Q: The target is UPF0342 protein LSL_0473 from Ligilactobacillus salivarius: MINVYDTANQLEKDLRESQEYKDLQAVVAKVKADDATFAVYKKLREAQKTLQEQQMQGTLDEKVMKSLQEISQEASQYPLMMELMEKERAISVLIDDLNKIIFKPLSEVYDIEG

The starting binder is a nanobody, numbered sequentially rather than by an antibody scheme: QLQLVESGGGLVQAGGSLRLSCTASGSFYLMGWFRQGPGKEREFVASIDLGDGRTYYADSVKGRFTISRDNAKNTLYLQMNSLKSEDTAVYYCAALERPSPSTYEFHWGKGTRVTVSS

Backbone model:
């Protein structure tokens, strides 16, 4: 009997053992340990939270969108943040690939061409 | 290089309708419309989250304006119905790219003018 939740749990375990995941864990730990870098990281997180709150309230401000870009540019001056961005891009590619595999059967159901 | 190209602005009578378009291709987290009326600061009109399709509106346009996206054409739309003179503004397409969870790039279009005559 096939149980897709057992397969999903195994995928979670395999993901935790991937190089992309381990690399991300390691760089996040380094960021948290470096006070100057962590301050920039927290600034970015706070701006992300503000964006989400404003969007939900229908009061989105261009200033918070510009701030996110400016903080991202500031963050690029920190080697550990540059490493974080690189590792985030790598795991995002992996997650995108997994999503394509998972959704392929559904897209085939609706495929008129074949 | 991300480019935002607006179209569809013009002169319209109060109570009329107009549809704005913004063509852009890219890896978008959020797209939206802002507007700047005469002597006013630029203000939020509507946005769409491109991950889950949720839409958000300023109170001043709820029920009259509809934001939507045609992913096949890489085009963002703003359908504006029941237009009022207060809707007169330059309308700007805006996009926020998120290439990674810690990276954001914000882009503006050049704007398209909407004039609502009474």
């Amino acid at each position: 009997m096939i149980n897709v939740y057992d397969t999903a749990n195994q995928l979670e375990k395999d993901l935790r053992e991937s190089q992309e995941y381990k690399d991300l864990q390691a760089v996040v730990a380094k960021v948290k340990a470096d006070d100057a870098t962590f301050a920039v990281y927290k600034k970015l997180r706070e701006a992300q939270k503000t964006l989400q709150e404003q969007q939900m309230q229908g009061t989105l401000d261009e200033k918070v969108m510009k701030s996110l870009q400016e903080i991202s540019q500031e963050a690029s001056q920190y080697p550990l943040m540059m490493e974080l961005m690189e590792k985030e891009r790598a795991i995002s590619v992996l997650i995108d690939d997994l999503n394509k595999i998972i959704f392929k059967p559904l897209s085939e159901v609706y495929d008129i061409e074949g | 290089q991300l480019q935002l190209v607006e179209s569809g602005g013009g002169l319209v009578q109060a109570g009329g309708s107009l549809r704005l378009s913004c063509t852009a291709s890219g890896s978008f987290y959020l797209m939206g419309w802002f507007r700047q009326g005469p002597g006013k600061e630029r203000e939020f009109v509507a946005s769409i989250d491109l991950g889950d399709g949720r839409t958000y509106y300023a109170d001043s346009v709820k029920g009259r304006f509809t934001i939507s996206r045609d992913n096949a054409k890489n085009t963002l739309y703003l359908q504006m119905n029941s237009l009022k003179s207060e809707d007169t503004a330059v309308y700007y397409c805006a996009a926020l790219e998120r290439p990674s969870p810690s990276t954001y790039e914000f882009h503006w279009g050049k704007g398209t003018r909407v004039t609502v005559s009474s």

Where does it sit?

A: On a mostly helical surface. Binder residues 100 to 106 reach target Gln48, Glu88 and the stretch from Met65 to Ser72. The nanobody's framework covers target Gln55 to Glu62, with binder Arg42 forming a salt bridge to that glutamate. All structures and outcomes here are computed predictions, not laboratory measurements.

Q: Is the S102L candidate predicted to lose affinity?

A: No, it is about preserved. Binder Ser102 hydrogen-bonds to target Glu88, whereas leucine lies against target Met81, Met82 and Met85. Binder Phe106 also loses its packing against target Gln69. Hydrophobic contact may offset these losses. The starting design remains the current lead.

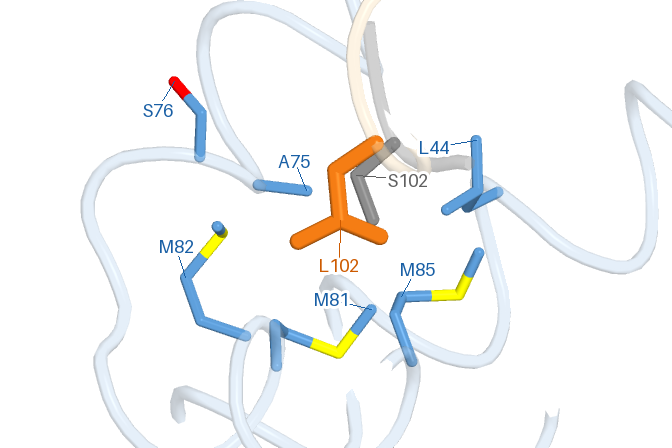
S102L near target Met81, Met82 and Met85, with the old side chain gray, the new orange and target residues blue. These views use one predicted model apiece and draw its polar contacts as dashes; the discussion ignores those that don't recur across predictions.

Q: Is predicted binding preserved, improved or reduced following S47I+Y56H?

A: Greatly reduced. Binder Ser47 hydrogen-bonds to target Gln55, and binder Tyr56 rests against target Gln55 and Met56. Isoleucine lacks serine's hydroxyl and histidine offers a smaller ring, but the candidate has no reliable placement to show which matters.

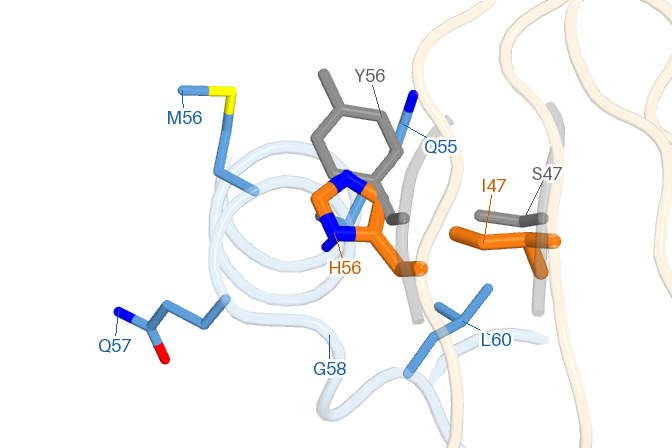
S47I+Y56H beside target Gln55, Met56 and Leu60.

Q: What does Y56T+Y104N do to the modelled strength of the complex?

A: It weakens it severely, leaving no dependable pose. Binder Tyr104 normally nestles against target Leu44, Gln48 and Leu68, hydrogen-bonding to Gln48 and, through backbone, Ser72. Removing this ring along with binder Tyr56's probably sacrifices considerable buried surface.

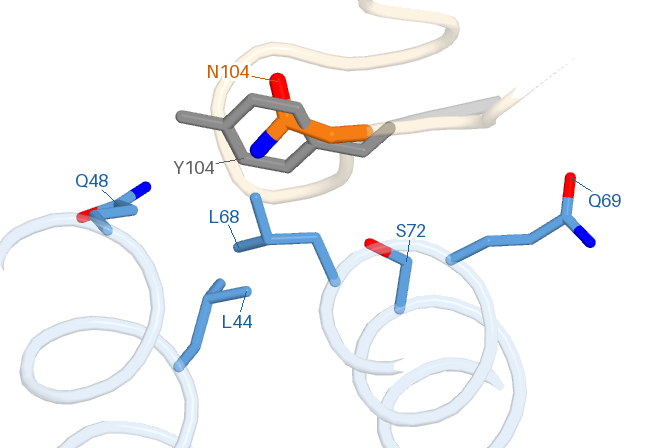
Y104N overlaid on the earlier pose, among target Leu44, Gln48 and Leu68.

Q: Suppose S100G+F106G were introduced. What would happen to binding?

A: It is predicted to weaken. Binder residue 100 loses its hydrogen bond to target Glu88. Binder Phe106 lies along target Met65, Lys66 and Gln69, whereas the glycine, in a different pose, only grazes the region around target Met85. Lost packing and added flexibility could both contribute.

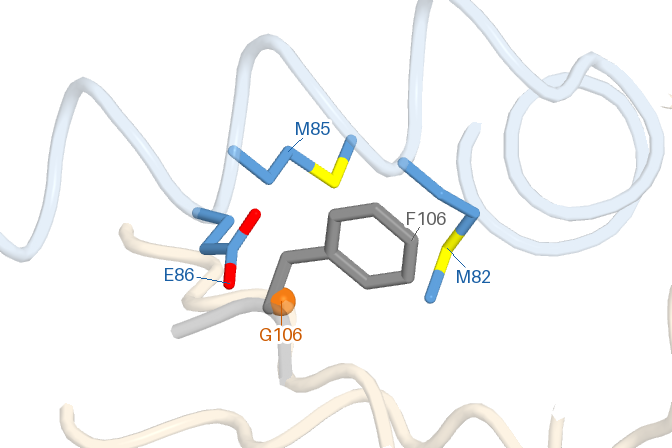
F106G in the new pose, near target Met82, Met85 and Glu86.

Q: Where does S47H+S100Y stand relative to the current lead?

A: Far behind in predicted binding. Binder His47 and Leu30 gain contact with target Leu60, and binder Tyr100 meets target Glu88, Arg89 and Ser92. However, the replaced serines' hydrogen bonds to target Gln55 and Glu88 disappear, and the extra bulk apparently cannot compensate.

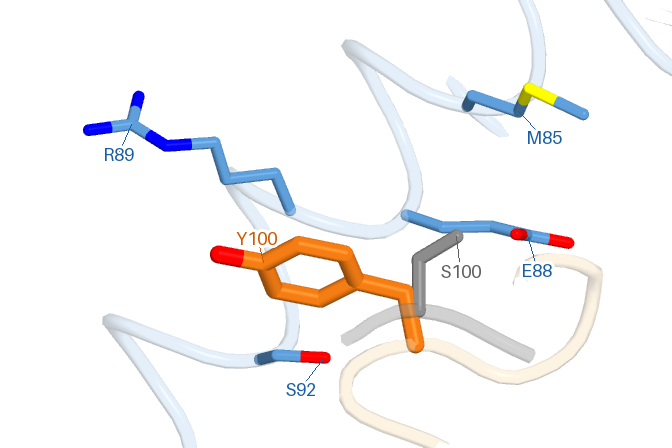
S100Y beside target Glu88, Arg89 and Ser92.

Q: Up, down or flat: how does T103N affect predicted binding?

A: Up. Binder Thr103 only brushes target Ser72 and Met85, while asparagine settles against Met85, perhaps because it reaches slightly farther. This candidate becomes the current lead.

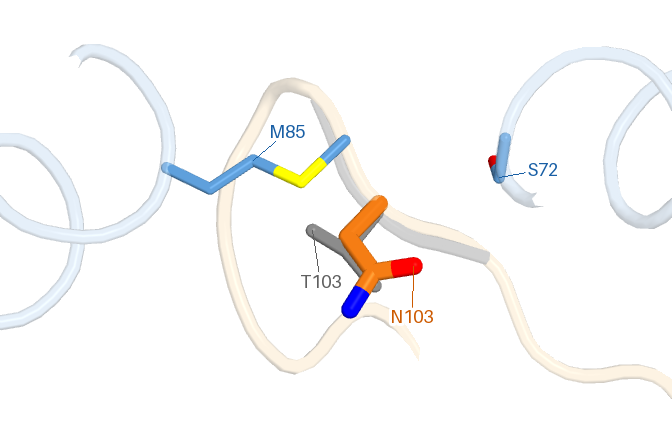
T103N beside target Ser72 and Met85.

Q: Is S100N+S102T expected to lose affinity?

A: Yes, predicted affinity falls. Both binder positions give up hydrogen bonding to target Glu88, and Thr102 lies against target Met82 and Met85 instead. Binder Pro101 leaves target Gln48 and Glu88 for Met85, which binder Asn103 no longer contacts. The loop seems to shift unfavorably.

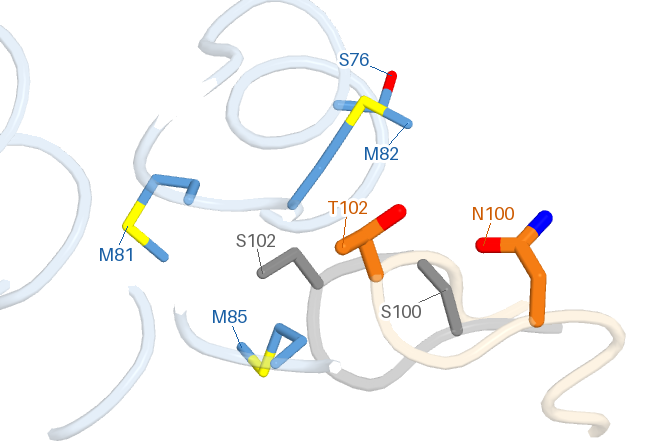
S100N+S102T in the new pose, near target Met81, Met82 and Met85.

Q: Following Y104T, is modelled binding preserved, improved or reduced?

A: Sharply reduced. Threonine retains only the contact with target Leu68, and binder Phe106 also loses its hold on target Lys66 and Gln69. This single change suggests that tyrosine's large ring and hydrogen bonding anchor the neighboring loop too.

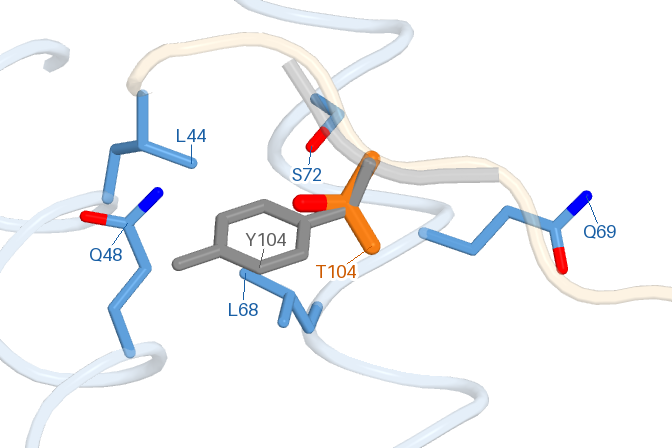
Y104T among target Leu44, Gln48, Leu68 and Ser72.

Q: What does S100T+S102T do to the complex's predicted strength?

A: It weakens it. Neither threonine hydrogen-bonds to target Glu88. Binder Thr102 rests on target Met85, which binder Thr100 merely skims. New packing between binder Tyr104 and target Ser72 apparently does not make up the difference.

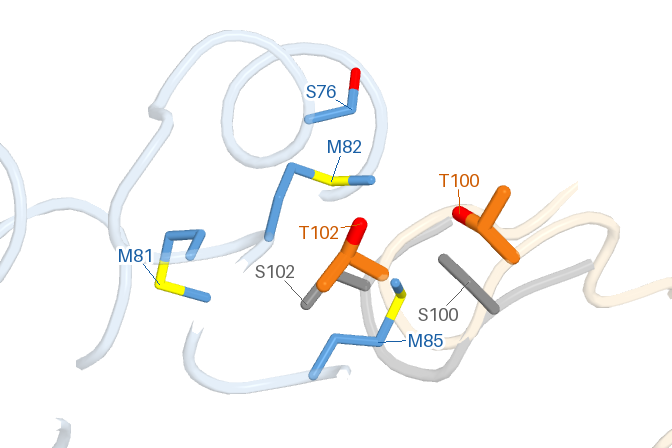
S100T+S102T in the new pose, near target Met82 and Met85.

Q: Suppose the binder carried S100I+P101H. What would happen?

A: Binding is expected to weaken. The new residues make only glancing contact around target Arg89, and binder positions 100 to 102 lose their hydrogen bonds to target Gln48 and Glu88. Proline's rigidity or serine's hydroxyl may be needed to position this turn.

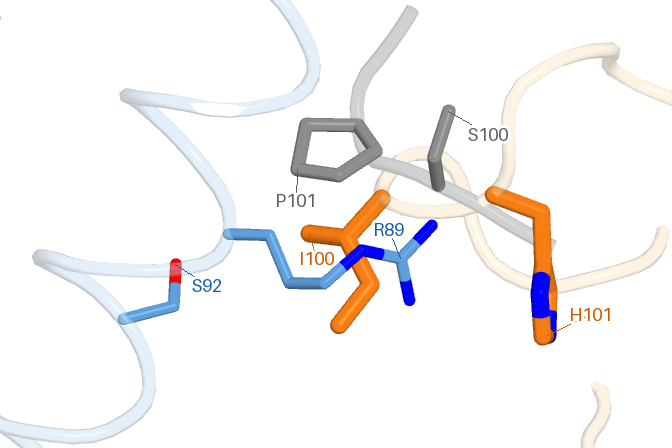
S100I+P101H in the new pose, near target Arg89 and Ser92.

Q: Where does Y56L+Y104N stand against the current lead?

A: Far behind, as predicted, with no trustworthy pose. Leucine keeps binder position 56 hydrophobic, but asparagine is probably too short to span target Leu44, Gln48 and Leu68. That fits Y104T, although the leucine's own effect is unknown.

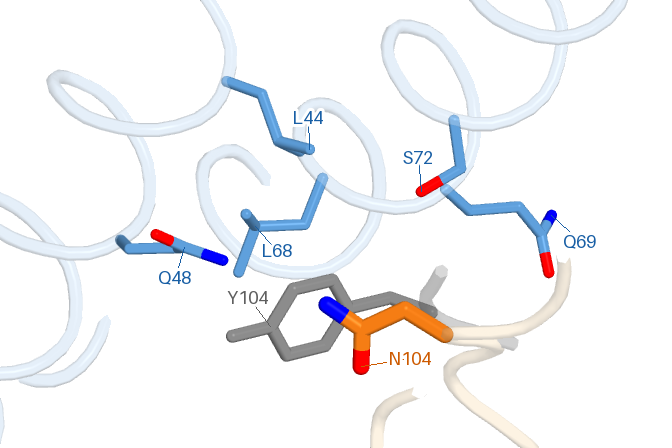
Y104N overlaid on the earlier pose, beside target Leu44, Gln48 and Leu68.

Q: Up, down or flat for computed binding with Y29F+L30H?

A: Steeply down. Binder Tyr29 contacts target Leu51, and binder Leu30 contacts target Gln55. The changes remove a hydroxyl and put a polar ring in place of leucine, but without a credible pose the cause stays uncertain.

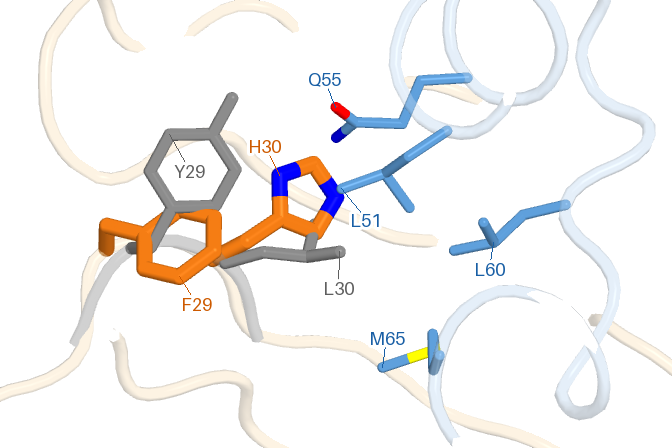
Y29F+L30H overlaid on the earlier pose, near target Leu51, Gln55 and Leu60.

Q: Does S100T+E105D lose predicted affinity?

A: No, it gains, and becomes the current lead. Binder Thr100 keeps the hydrogen bond to target Glu88 while fitting against Met85, Glu88 and Arg89. Binder Asp105 hydrogen-bonds to target Gln69, which the longer glutamate hardly touches. Either change could be responsible, and the contrast with S100T+S102T suggests that Thr100's fit depends on its neighbors.

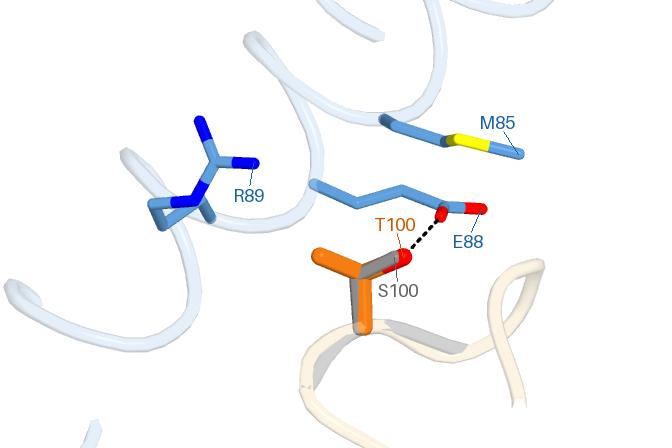
S100T beside target Met85, Glu88 and Arg89.

Q: Is computed binding preserved, improved or reduced by L30I+P99K?

A: Improved, so both changes carry forward. Binder Ile30 keeps contact with target Gln55 and adds Leu51, plausibly because its different branching suits that hydrophobic neighbor. Binder position 99 has no persistent target contact before or after, but replacing proline could alter the loop, so neither change earns sole credit.

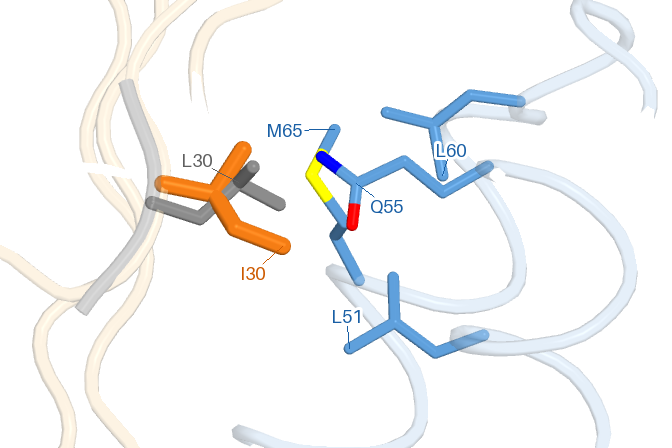
L30I near target Leu51 and Gln55.

Q: What does F28Y do to the modelled strength of the complex?

A: Nothing notable. Neither ring engages the target consistently, so the added hydroxyl seems to have no partner there. The current lead stays.

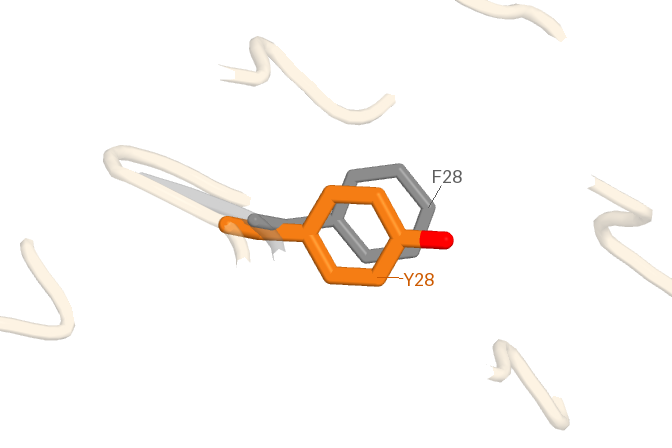
F28Y, with no target residue close enough to draw.

Q: Suppose Y29L were introduced. How would binding respond?

A: It is predicted to weaken. In the current lead, binder Tyr29 only grazes target Leu51 and Gln52, and leucine still grazes Leu51. Such faint contacts do not explain the drop.

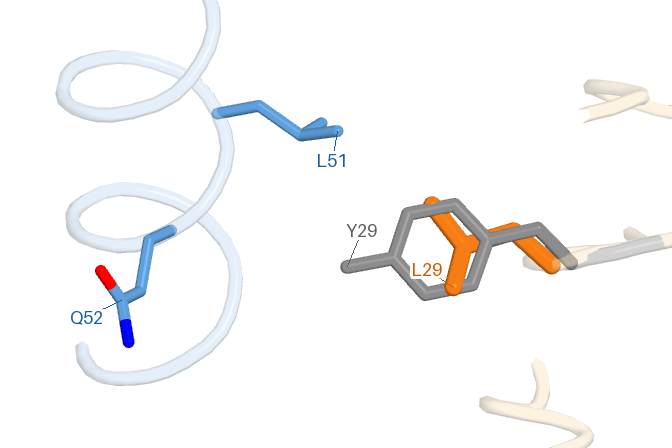
Y29L beside target Leu51 and Gln52.

Q: Where does N103F+D105S stand in predicted binding?

A: Behind the current lead. Binder Phe103 spreads across target Ser72, Ala75, Met81 and Met85, but binder Ser105 lacks the hydrogen bond to target Gln69. Binder Leu96 and Tyr104 also lose contact with target Met65 and Leu44, respectively. These losses may outweigh the added packing.

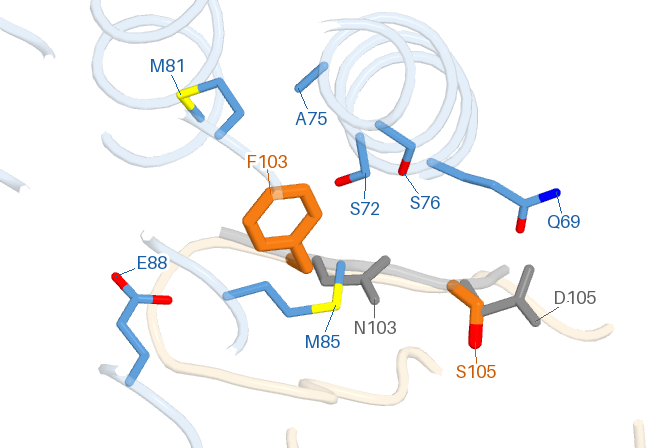
N103F+D105S near target Gln69, Ser72, Met81 and Met85.

Q: Up, down or flat: what is predicted for L96Y+T100Y?

A: Far down, with no convincing placement. Binder Leu96 sits against target Met65, and binder Thr100 against target Met85, Glu88 and Arg89. Tyrosine may be too bulky at either spot.

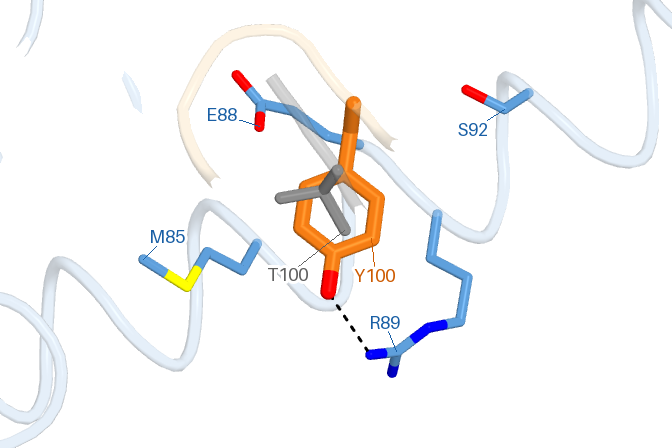
T100Y beside target Met85, Glu88 and Arg89.

Q: Which design comes out best overall?

A: The one carrying L30I+P99K+S100T+T103N+E105D, with a confidently modelled interface and far better predicted binding than the start: QLQLVESGGGLVQAGGSLRLSCTASGSFYIMGWFRQGPGKEREFVASIDLGDGRTYYADSVKGRFTISRDNAKNTLYLQMNSLKSEDTAVYYCAALERKTPSNYDFHWGKGTRVTVSS

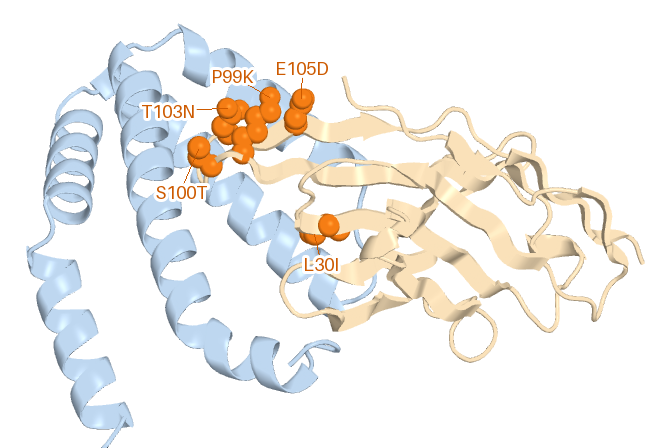
The final complex, target pale blue and binder pale orange, with changed side chains as orange spheres.

Q: What does this target want from a binder?

A: Most clearly, the predictions favor a large aromatic anchor, binder Tyr104, against target Leu44, Gln48 and Leu68. Around it they favor a small hydroxyl-bearing residue at binder position 100 for target Glu88, with Pro101 and Ser102 completing the turn, although leucine is tolerated at 102. Binder Asn103 suits target Met85, while binder Asp105 and Phe106 engage target Gln69.

Elsewhere, the favored design places hydrophobic Ile30, small polar Ser47 and aromatic Tyr56 around target Gln55, and binder Leu96 against target Met65. Binder Phe34, Arg42, Phe44 and Trp108 cover the patch around target Leu60 and Glu62, though no candidate tests them.

The predictions argue against shrinking binder Tyr104 or replacing Tyr29 with leucine. Less certainly, since these come from paired changes, they disfavor bulk at binder positions 47, 96, 100 and 103, threonine at 102, histidine at 30 or 101, and losing Tyr56 or Phe106. Extra contact is no guarantee of better predicted binding when existing hydrogen bonds are given up for it.